# Nanobody mutants against NirD

The target is the bacterial nitrite reductase small subunit NirD.

Target sequence: MSDFVAVADTKDIHPGEGLVVEVHGNEVALFNLNGTFYAIDNMCVHQGGPLGEGMLEGESVICPWHSWRYNVKTGVCSTNPSMKIKTYSVKIEDGQVKVAST

Starting nanobody, numbered sequentially along the chain: QVQLQESGGGLVQAGGSLRLSCAASGFIPSINAVGWYRQAPGKEREFVAAIFRGGDTAYADSVKGRFTISRDNAKNTVYLQMNSLKPEDTAVYYCAANVLLDSRLYKYWGQGTQVTVSS

The predicted pose of the binder on its target:
């Protein structure tokens, strides 16, 4: 089931910035990567660190707790490539960022 | 607001060392992470190193083992110790801070400091 939820205004999140939002009861880390928005689960697989508070390195975010790295486009963990986190569909409508659970 | 002031850049011979400083002022308790990015002529800005509020550190592969990031909380200053410098480390180095306010992560930048490594 895919239900888009408006979570932010595009003009309020500048490139390199992030936001933790709630989408249908899930915490989601939203990033503005060079003008394009990407969304992944906020919970780092390692010990639950908040990925939405991490630092960007290229297309990846570095978890602030133990520096695990996740590609924000694919959810793949480069620190442990056997692990992947959920990514969320994102669309922009009328200046709003909308996120769906699938 | 958070303000960041870099210092410590300069000219150094290959194999040498420099220590960069990033002094922070303003909403210091809101700073979630401080890091260094660099931009060489004709290249995109790239991540170098970060230190997070909890003390964990991260490094780009290209500097791992040569650079060390550290923090002096009493001075609200983050340091980048750069050892075994190579000509390819030549760049403008920028301090950046992640500031967490109400679940939003804002990024602030310093003005940059030039590091030049001669062969």
């Amino acid at each position: 089931m895919s239900d888009f939820v408006a979570v932010a205004d595009t003009k309020d999140i500048h490139p390199g910035e992030g936001l933790v939002v709630e989408v249908h009861g899930n915490e989601v880390a939203l990033f503005n990567l060079n003008g394009t928005f990407y969304a992944i689960d906020n919970m780092c697989v390692h010990q639950g660190g908040p990925l939405g508070e991490g630092m960007l390195e290229g297309e990846s975010v570095i978890c602030p707790w133990h520096s695990w790295r996740y590609n924000v486009k694919t959810g793949v963990c480069s620190t442990n490539p056997s692990m992947k986190i959920k990514t969320y569909s994102v669309k922009i409508e009328d200046g709003q960022v909308k996120v769906a659970s699938t | 607001q958070v303000q960041l002031q870099e210092s410590g850049g300069g000219l150094v011979q290959a194999g040498g060392s420099l220590r960069l400083s990033c002094a922070a002022s303003g909403f210091i308790p809101s700073i979630n992470a401080v890091g260094w990015y660099r931009q060489a002529p004709g290249k995109e800005r790239e991540f170098v190193a970060a230190i997070f509020r909890g003390g964990d550190t991260a490094y780009a592969d290209s500097v791992k083992g040569r650079f060390t990031i550290s923090r002096d909380n009493a001075k609200n200053t983050v340091y980048l110790q750069m050892n075994s410098l190579k000509p390819e480390d030549t760049a403008v180095y920028y301090c950046a801070a992640n500031v967490l306010l109400d679940s939003r992560l804002y990024k602030y930048w310093g003005q940059g400091t030039q590091v030049t490594v001669s062969s």

All structures and binding effects described here are computed, and none has been checked by experiment.

## N32R+F52W+D56L

The model suggests that N32R+F52W+D56L leaves affinity for NirD lower than before. In the starting binder, N32 of CDR1 hydrogen-bonds to the backbone of target E53. In CDR2, F52 rests on target G54, M55, I62 and P64, while D56 lies against target W65 and bonds to the backbone of target H66. The mutant cannot be placed reliably, so its contacts are unknown. The starting design remains the running best.

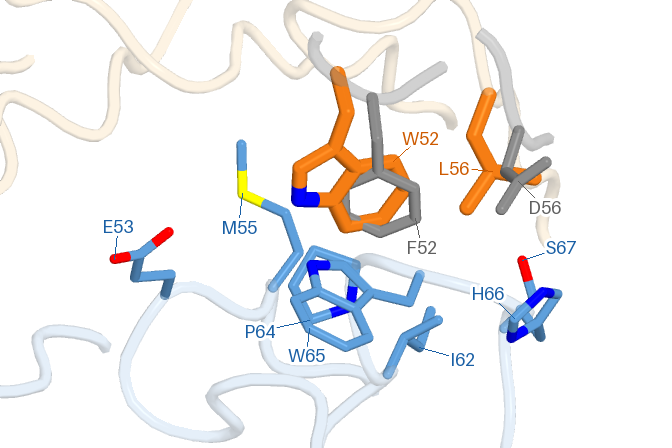
F52W and D56L near target M55, I62, P64, W65 and H66, with old side chains gray, new ones orange and target residues blue. Here and below, any dashes link polar atoms that lie close in one sampled model; some don't hold up in repeat predictions, and the text doesn't count them.

## T57N+K107N

Applied to the running best, T57N+K107N is predicted to disfavor binding. Binder T57 bonds to target S67 through its own backbone, and K107 in CDR3 only grazes target G16, E17 and L56. Neither side chain has an obvious role, and with no dependable model of the mutant complex, the contacts do not explain the loss.

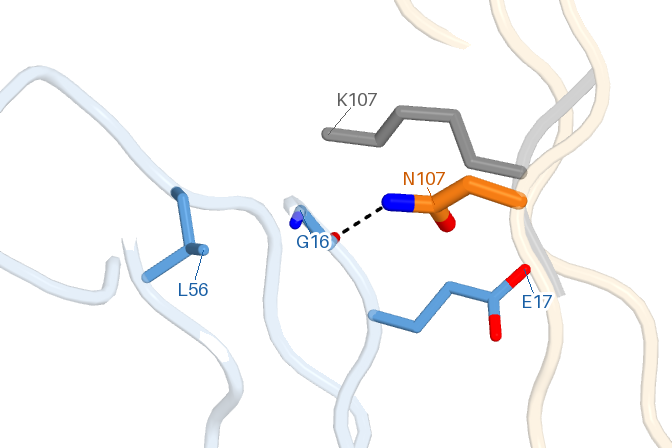
K107N beside target G16, E17 and L56.

## F52N+Y106F

The modeled interface for F52N+Y106F is likely worse than that of the running best. Binder Y106, which just brushes target E17, loses only its hydroxyl. Binder F52 gives up a whole ring for a small amide, plausibly a poor partner for the nonpolar target M55, I62 and P64. The mutant's placement is too uncertain to confirm this.

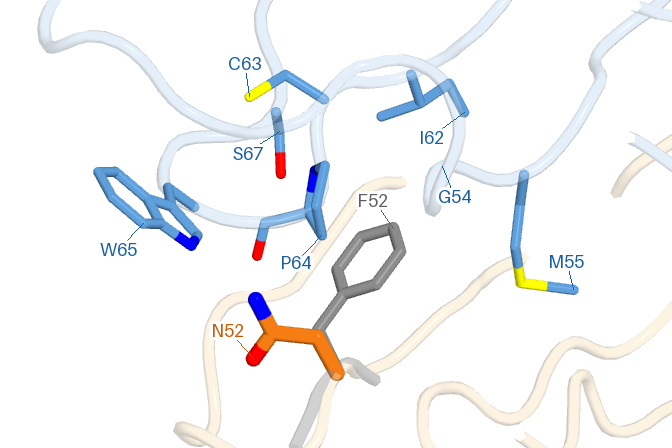
F52N overlaid on the earlier design's pose, near target M55, I62 and P64.

## F52M+Y106R

Computed against the running best, F52M+Y106R comes out negative for binding. Methionine keeps binder position 52 hydrophobic but replaces a rigid ring with a flexible chain, while arginine adds a positive charge near target E17. No trustworthy pose emerges. One possible reading is that the target patch around I62 needs a matching shape as well as nonpolar character.

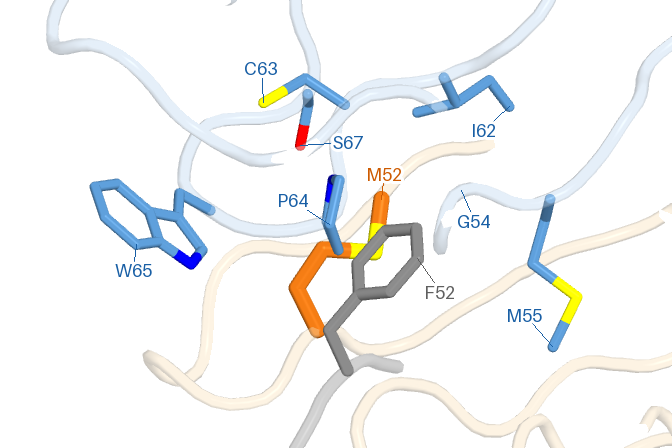
F52M with target G54, M55, I62 and P64.

## G35F+L105R+Y106H

Should G35F+L105R+Y106H be made, recognition of NirD is expected to deteriorate. Binder L105 pairs backbone to backbone with target G18 and leans on target G18 and E53. Binder G35 and Y106 make only glancing contact, with target M55 and E17 respectively. The new arrangement is unresolved, but a ring in place of glycine may crowd the space that receives target M55.

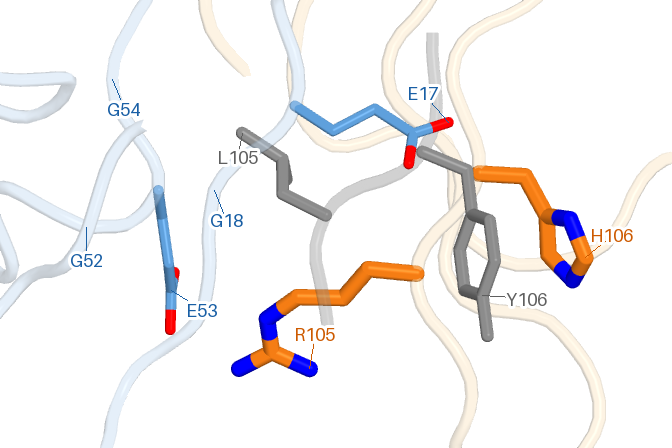
L105R and Y106H overlaid on the earlier design's pose, near target E17, G18 and E53.

## N32D+G35Y

The bottom line on N32D+G35Y is poorer predicted binding. Unlike binder N32, aspartate has no side-chain hydrogen to donate to the backbone of target E53, and it brings a negative charge toward that acidic residue. Tyrosine again adds bulk near target M55. Either could be responsible, and the model offers no firm geometry to decide between them.

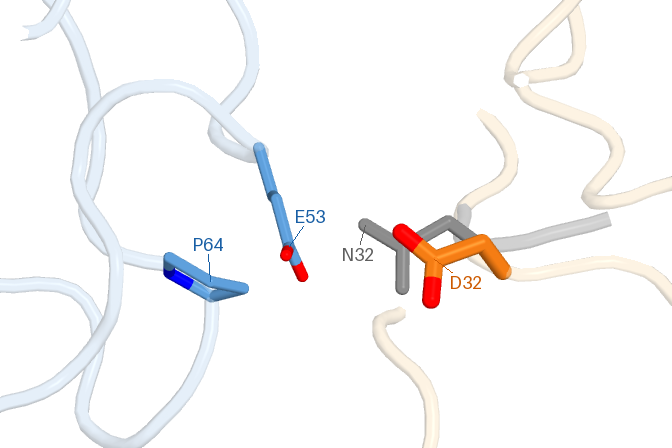
N32D overlaid on the earlier design's pose, with target E53 and P64.

## L100F+L105N

The model suggests that L100F+L105N leaves affinity far higher than before. In CDR3, L100 packs only against target E53, whereas F100 also reaches target V20. Binder N105 retains the leucine's backbone pairing and packing, and adds hydrogen bonds to the backbone of target G52 and G54. An amide can satisfy exposed backbone groups that leucine can only cover, so better polar matching and broader packing may both contribute.

Elsewhere, binder F47 gains contact with target M55 as binder A33 and N98 lose their packing on it, and binder D56 picks up hydrogen bonds to target S67. This mutant becomes the running best.

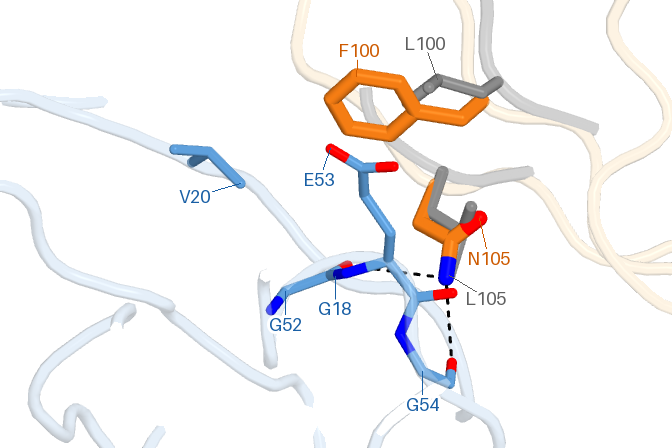
L100F and L105N with target G18, V20, G52, E53 and G54.

## D56G+Y106R

Applied to the running best, D56G+Y106R favors binding in the model. Glycine gives up the aspartate's contacts with target W65, H66 and S67. Binder R106 settles against target E17, which the tyrosine only skimmed. Binder Y37 and F47 stop packing against target M55, and binder R104 loses a salt bridge to target D12.

So much lost contact makes the gain hard to explain. Charge may matter, since the binder sheds an acid and gains a base against an acidic surface. Both mutations are carried forward.

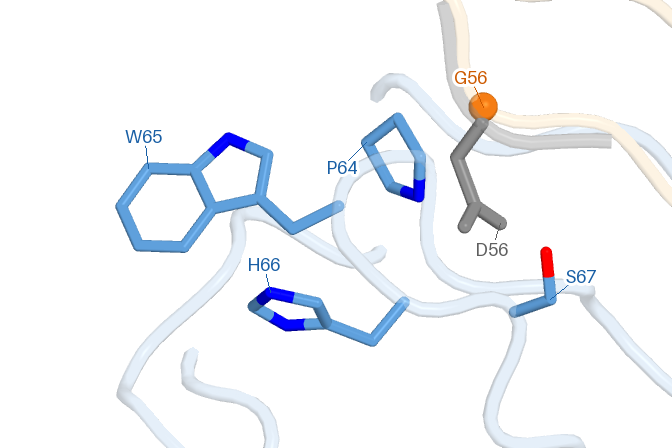
D56G beside target P64, W65, H66 and S67.

## N32Y+A50Y+R104Y

The predicted interface for N32Y+A50Y+R104Y is likely far worse than that of the running best. Beforehand, binder N32 bonds to the backbone of target E53, binder A50 sits at the edge of target M55, and binder R104 lies across target D12, I13 and L19. The mutant has no reliable pose. Crowding at the formerly small positions 32 and 50 is plausible, but no single tyrosine can be blamed.

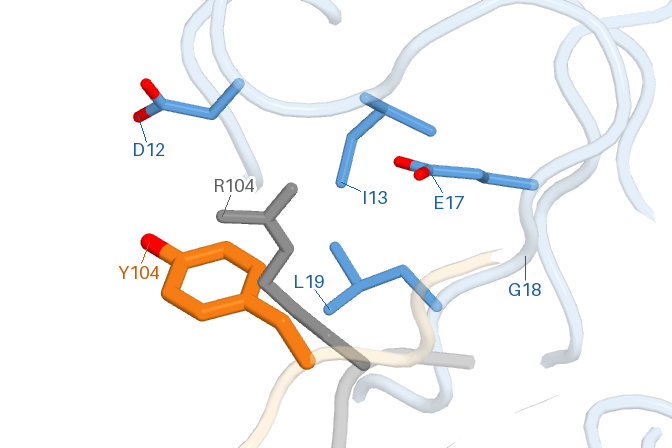
R104Y overlaid on the earlier design's pose, near target D12, I13 and L19.

## N98T+F100V+R106K

Computed against the running best, N98T+F100V+R106K is strongly negative for binding. Binder N98 bonds to the backbone of target G54 and touches target M55, binder F100 spans target V20 and E53, and binder R106 meets target E17. Each replacement has a shorter reach, and valine may be too small to stand in for the ring. The new contacts cannot be assigned with confidence.

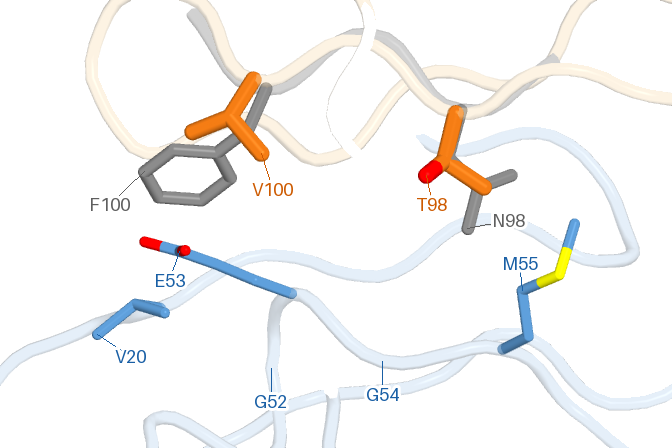
N98T and F100V with target V20, E53, G54 and M55.

## G35I+Y59M+N105D

Should G35I+Y59M+N105D be made, recognition is predicted to deteriorate sharply. Binder Y59 bonds to target R69 through its backbone, which methionine could also do in principle. Aspartate lacks the amide donor that binder N105 offers the backbone of target G52 and G54, and isoleucine adds bulk beside target M55. Both are reasonable suspects, although the mutant finds no convincing placement.

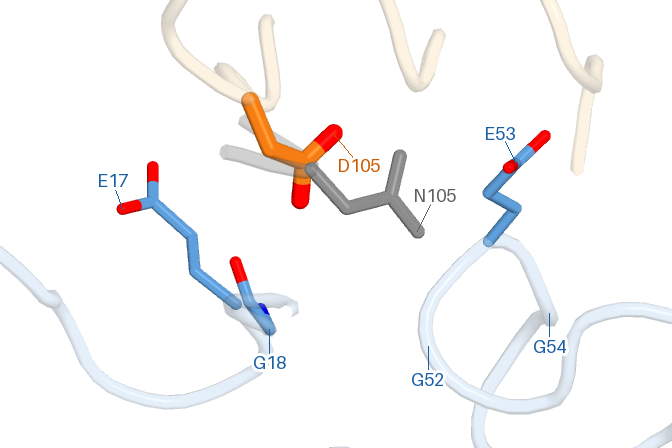
N105D overlaid on the earlier design's pose, near target G18, G52, E53 and G54.

## F52H+T57V+S103Y

The bottom line on F52H+T57V+S103Y is much poorer computed binding. Where binder F52 covers target M55, I62 and P64, histidine holds only I62. Binder V57 loses the backbone bond to target S67. Binder Y103 keeps the serine's backbone pairing with target V20 and adds packing there. The loosening of CDR2 seems to outweigh anything this extra contact provides.

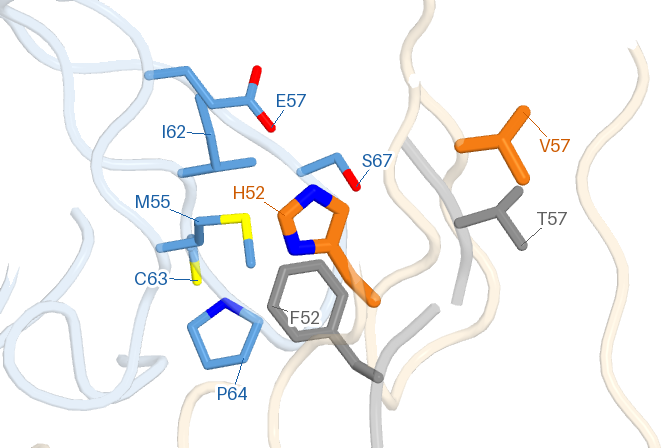
F52H and T57V with target M55, I62, P64 and S67.

## A50V+N105H

The model suggests that A50V+N105H leaves affinity far lower than before. Binder V50 presses more closely on target M55 than alanine does, and binder Y37 and F47 regain packing there. Binder H105 still bonds to target G18 and G52 but loses the bond to target G54 and the contact with target E53. Binder R106 also slips off target E17. The ring may fit this stretch of backbone less well than the compact amide, and added packing elsewhere does not rescue the mutant.

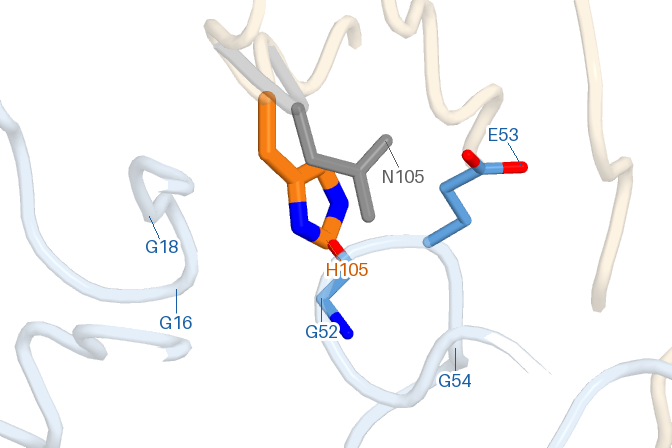
N105H with target G18, G52, E53 and G54.

## G56Y+K107Q

Applied to the running best, G56Y+K107Q is predicted to be roughly binding-neutral. Binder Y56 lies against target W65 and H66, where glycine has no lasting contact. Binder Q107 makes the same backbone bond to target E17 as lysine. Filling the space at position 56 brings no evident benefit in this pairing, and the running best is unchanged.

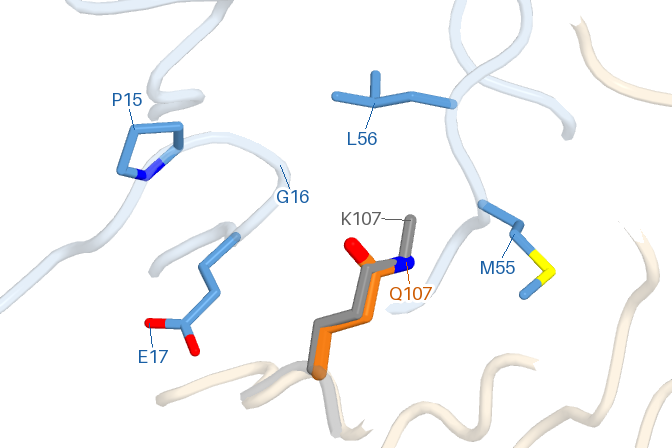
K107Q near target P15, G16, E17 and L56.

## N98S+S103M+N105H

The modeled interface for N98S+S103M+N105H is likely much worse than that of the running best. Binder S98 loses the bond to target G54 and hardly reaches target M55, while binder M103 adds packing on target V20. Binder H105 again lets go of target E53 and G54, and binder R106 again leaves target E17. Neither position 98 nor 105 now bonds to target G54, which may account for part of the loss.

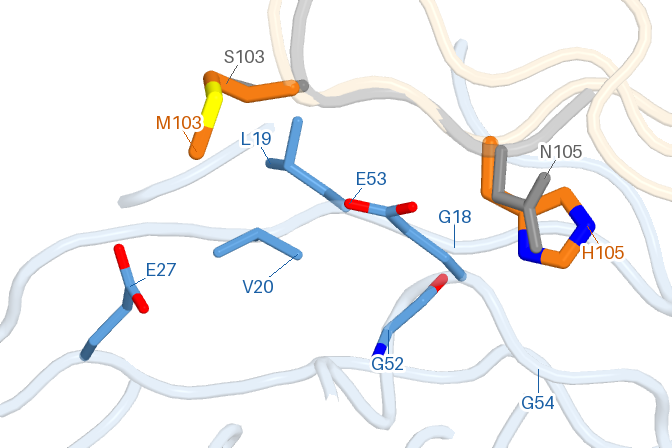
S103M and N105H with target G18, V20, G52 and G54.

## F100N+S103W+K107V

Computed against the running best, F100N+S103W+K107V is heavily negative for binding. Binder N100 loses target V20 and only grazes target E53. Binder W103 rests on target L19 but forfeits the backbone pairing with target V20. Binder V107 keeps its backbone bond to target E17 and adds packing, while binder N32 loses its bond to target E53. Releasing both the side-chain and backbone holds on target V20 is a plausible cause.

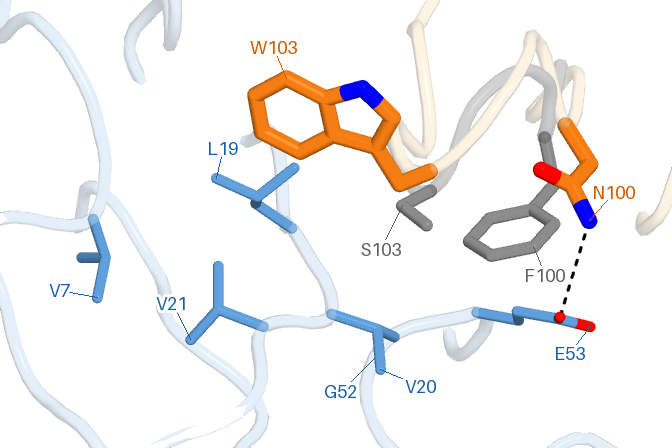
F100N and S103W with target L19, V20 and E53.

## S103G+R104Y+K107Q

Should S103G+R104Y+K107Q be made, recognition of NirD is expected to improve. Binder G103 and Q107 preserve the backbone bonds to target V20 and E17 respectively. Binder Y104 stays on target I13 and L19 but drops the arginine's contacts with target D12. Binder R106 takes over the bond to that residue's backbone and ceases to pack against target E17, while binder A33 and Y37 close in on target M55.

An aromatic ring may suit the nonpolar target I13 and L19 better than arginine does, though its effect is not isolated. All three mutations enter the running best.

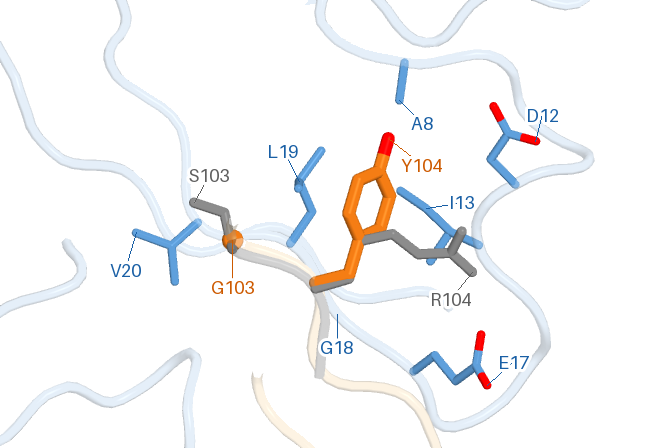
S103G and R104Y with target D12, I13, L19 and V20.

## G35L+F52Q+Y104R

The bottom line on G35L+F52Q+Y104R is far poorer predicted binding. The mutant adds bulk beside target M55, swaps the ring on target M55, I62 and P64 for a polar chain, and restores arginine at the position facing target I13 and L19. Its pose is uncertain. The result echoes earlier losses involving binder positions 35 and 52 without separating their effects.

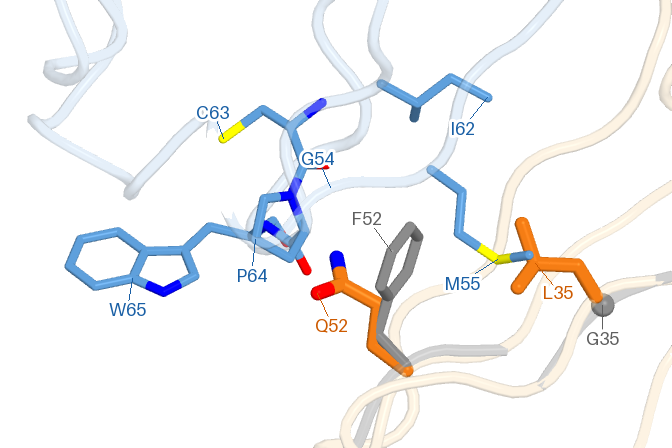
G35L and F52Q overlaid on the earlier design's pose, near target M55, I62 and P64.

## N98M+F100Y

The model suggests that N98M+F100Y leaves affinity about where it was. Binder M98 gives up the bond to target G54 but stays against target M55, and binder Y100 covers target V20 and E53 just as phenylalanine does. Binder Q107 gains contact with target G16. The hydrogen bond from position 98 therefore appears dispensable in this setting, where its packing and binder N105 remain. The mutations are not carried forward.

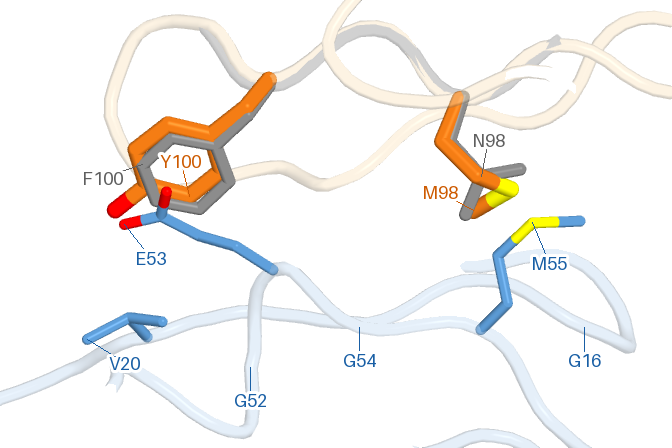
N98M and F100Y with target V20, E53, G54 and M55.

## D56G+L100F+S103G+R104Y+L105N+Y106R+K107Q

The best design overall combines L100F+L105N, D56G+Y106R and S103G+R104Y+K107Q. It is predicted to bind far better than the starting nanobody, and its interface is modeled with confidence.

Final sequence: QVQLQESGGGLVQAGGSLRLSCAASGFIPSINAVGWYRQAPGKEREFVAAIFRGGGTAYADSVKGRFTISRDNAKNTVYLQMNSLKPEDTAVYYCAANVFLDGYNRQYWGQGTQVTVSS

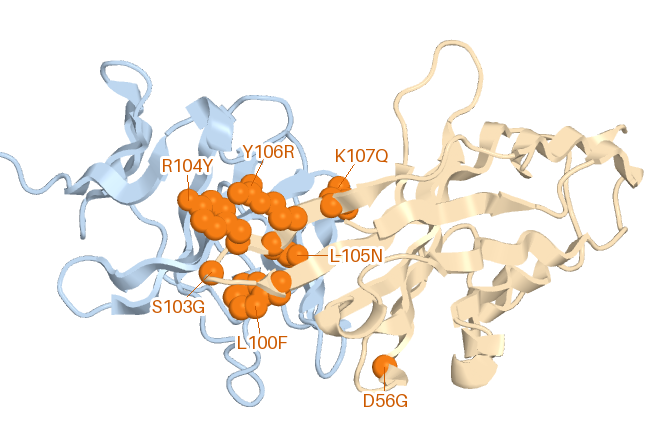
The whole final complex, with NirD pale blue, the nanobody pale orange and side chains that differ from the start as orange spheres.

## What NirD wants from a binder

The predictions favor a CDR3 that follows the target strand from E17 to V20, with backbone hydrogen bonds from binder positions 103, 105 and 107. Side-chain preferences are inferences, because every mutant combines several changes. The favored binder has asparagine at 105 for the backbone of target G52 and G54, and phenylalanine or tyrosine at 100 across target V20 and E53. It also has tyrosine at 104 over target I13 and L19, and arginine at 106, which in the final model forms a salt bridge with target E17 and bonds to the backbone of target D12.

The other anchor is the hydrophobic patch of target M55, I62 and P64, covered by binder A33, Y37, F47, F52, A58 and N98. Here the predictions favor phenylalanine at 52, glycine at 35 and a side chain at 98 long enough to reach target M55. Nearby, binder N32, T57 and Y59 supply hydrogen bonds, while position 56 can do without a side chain.

The changes to avoid are those found only in mutants with weaker predicted binding: replacing binder N32, F52 or T57, enlarging 35 or 50, shrinking 100, putting a bulky residue at 103, or placing histidine or a charged residue at 105. Extra packing alone is a poor guide, as the models do not favor it when hydrogen bonds involving the backbone are lost at binder positions 57, 103 or 105.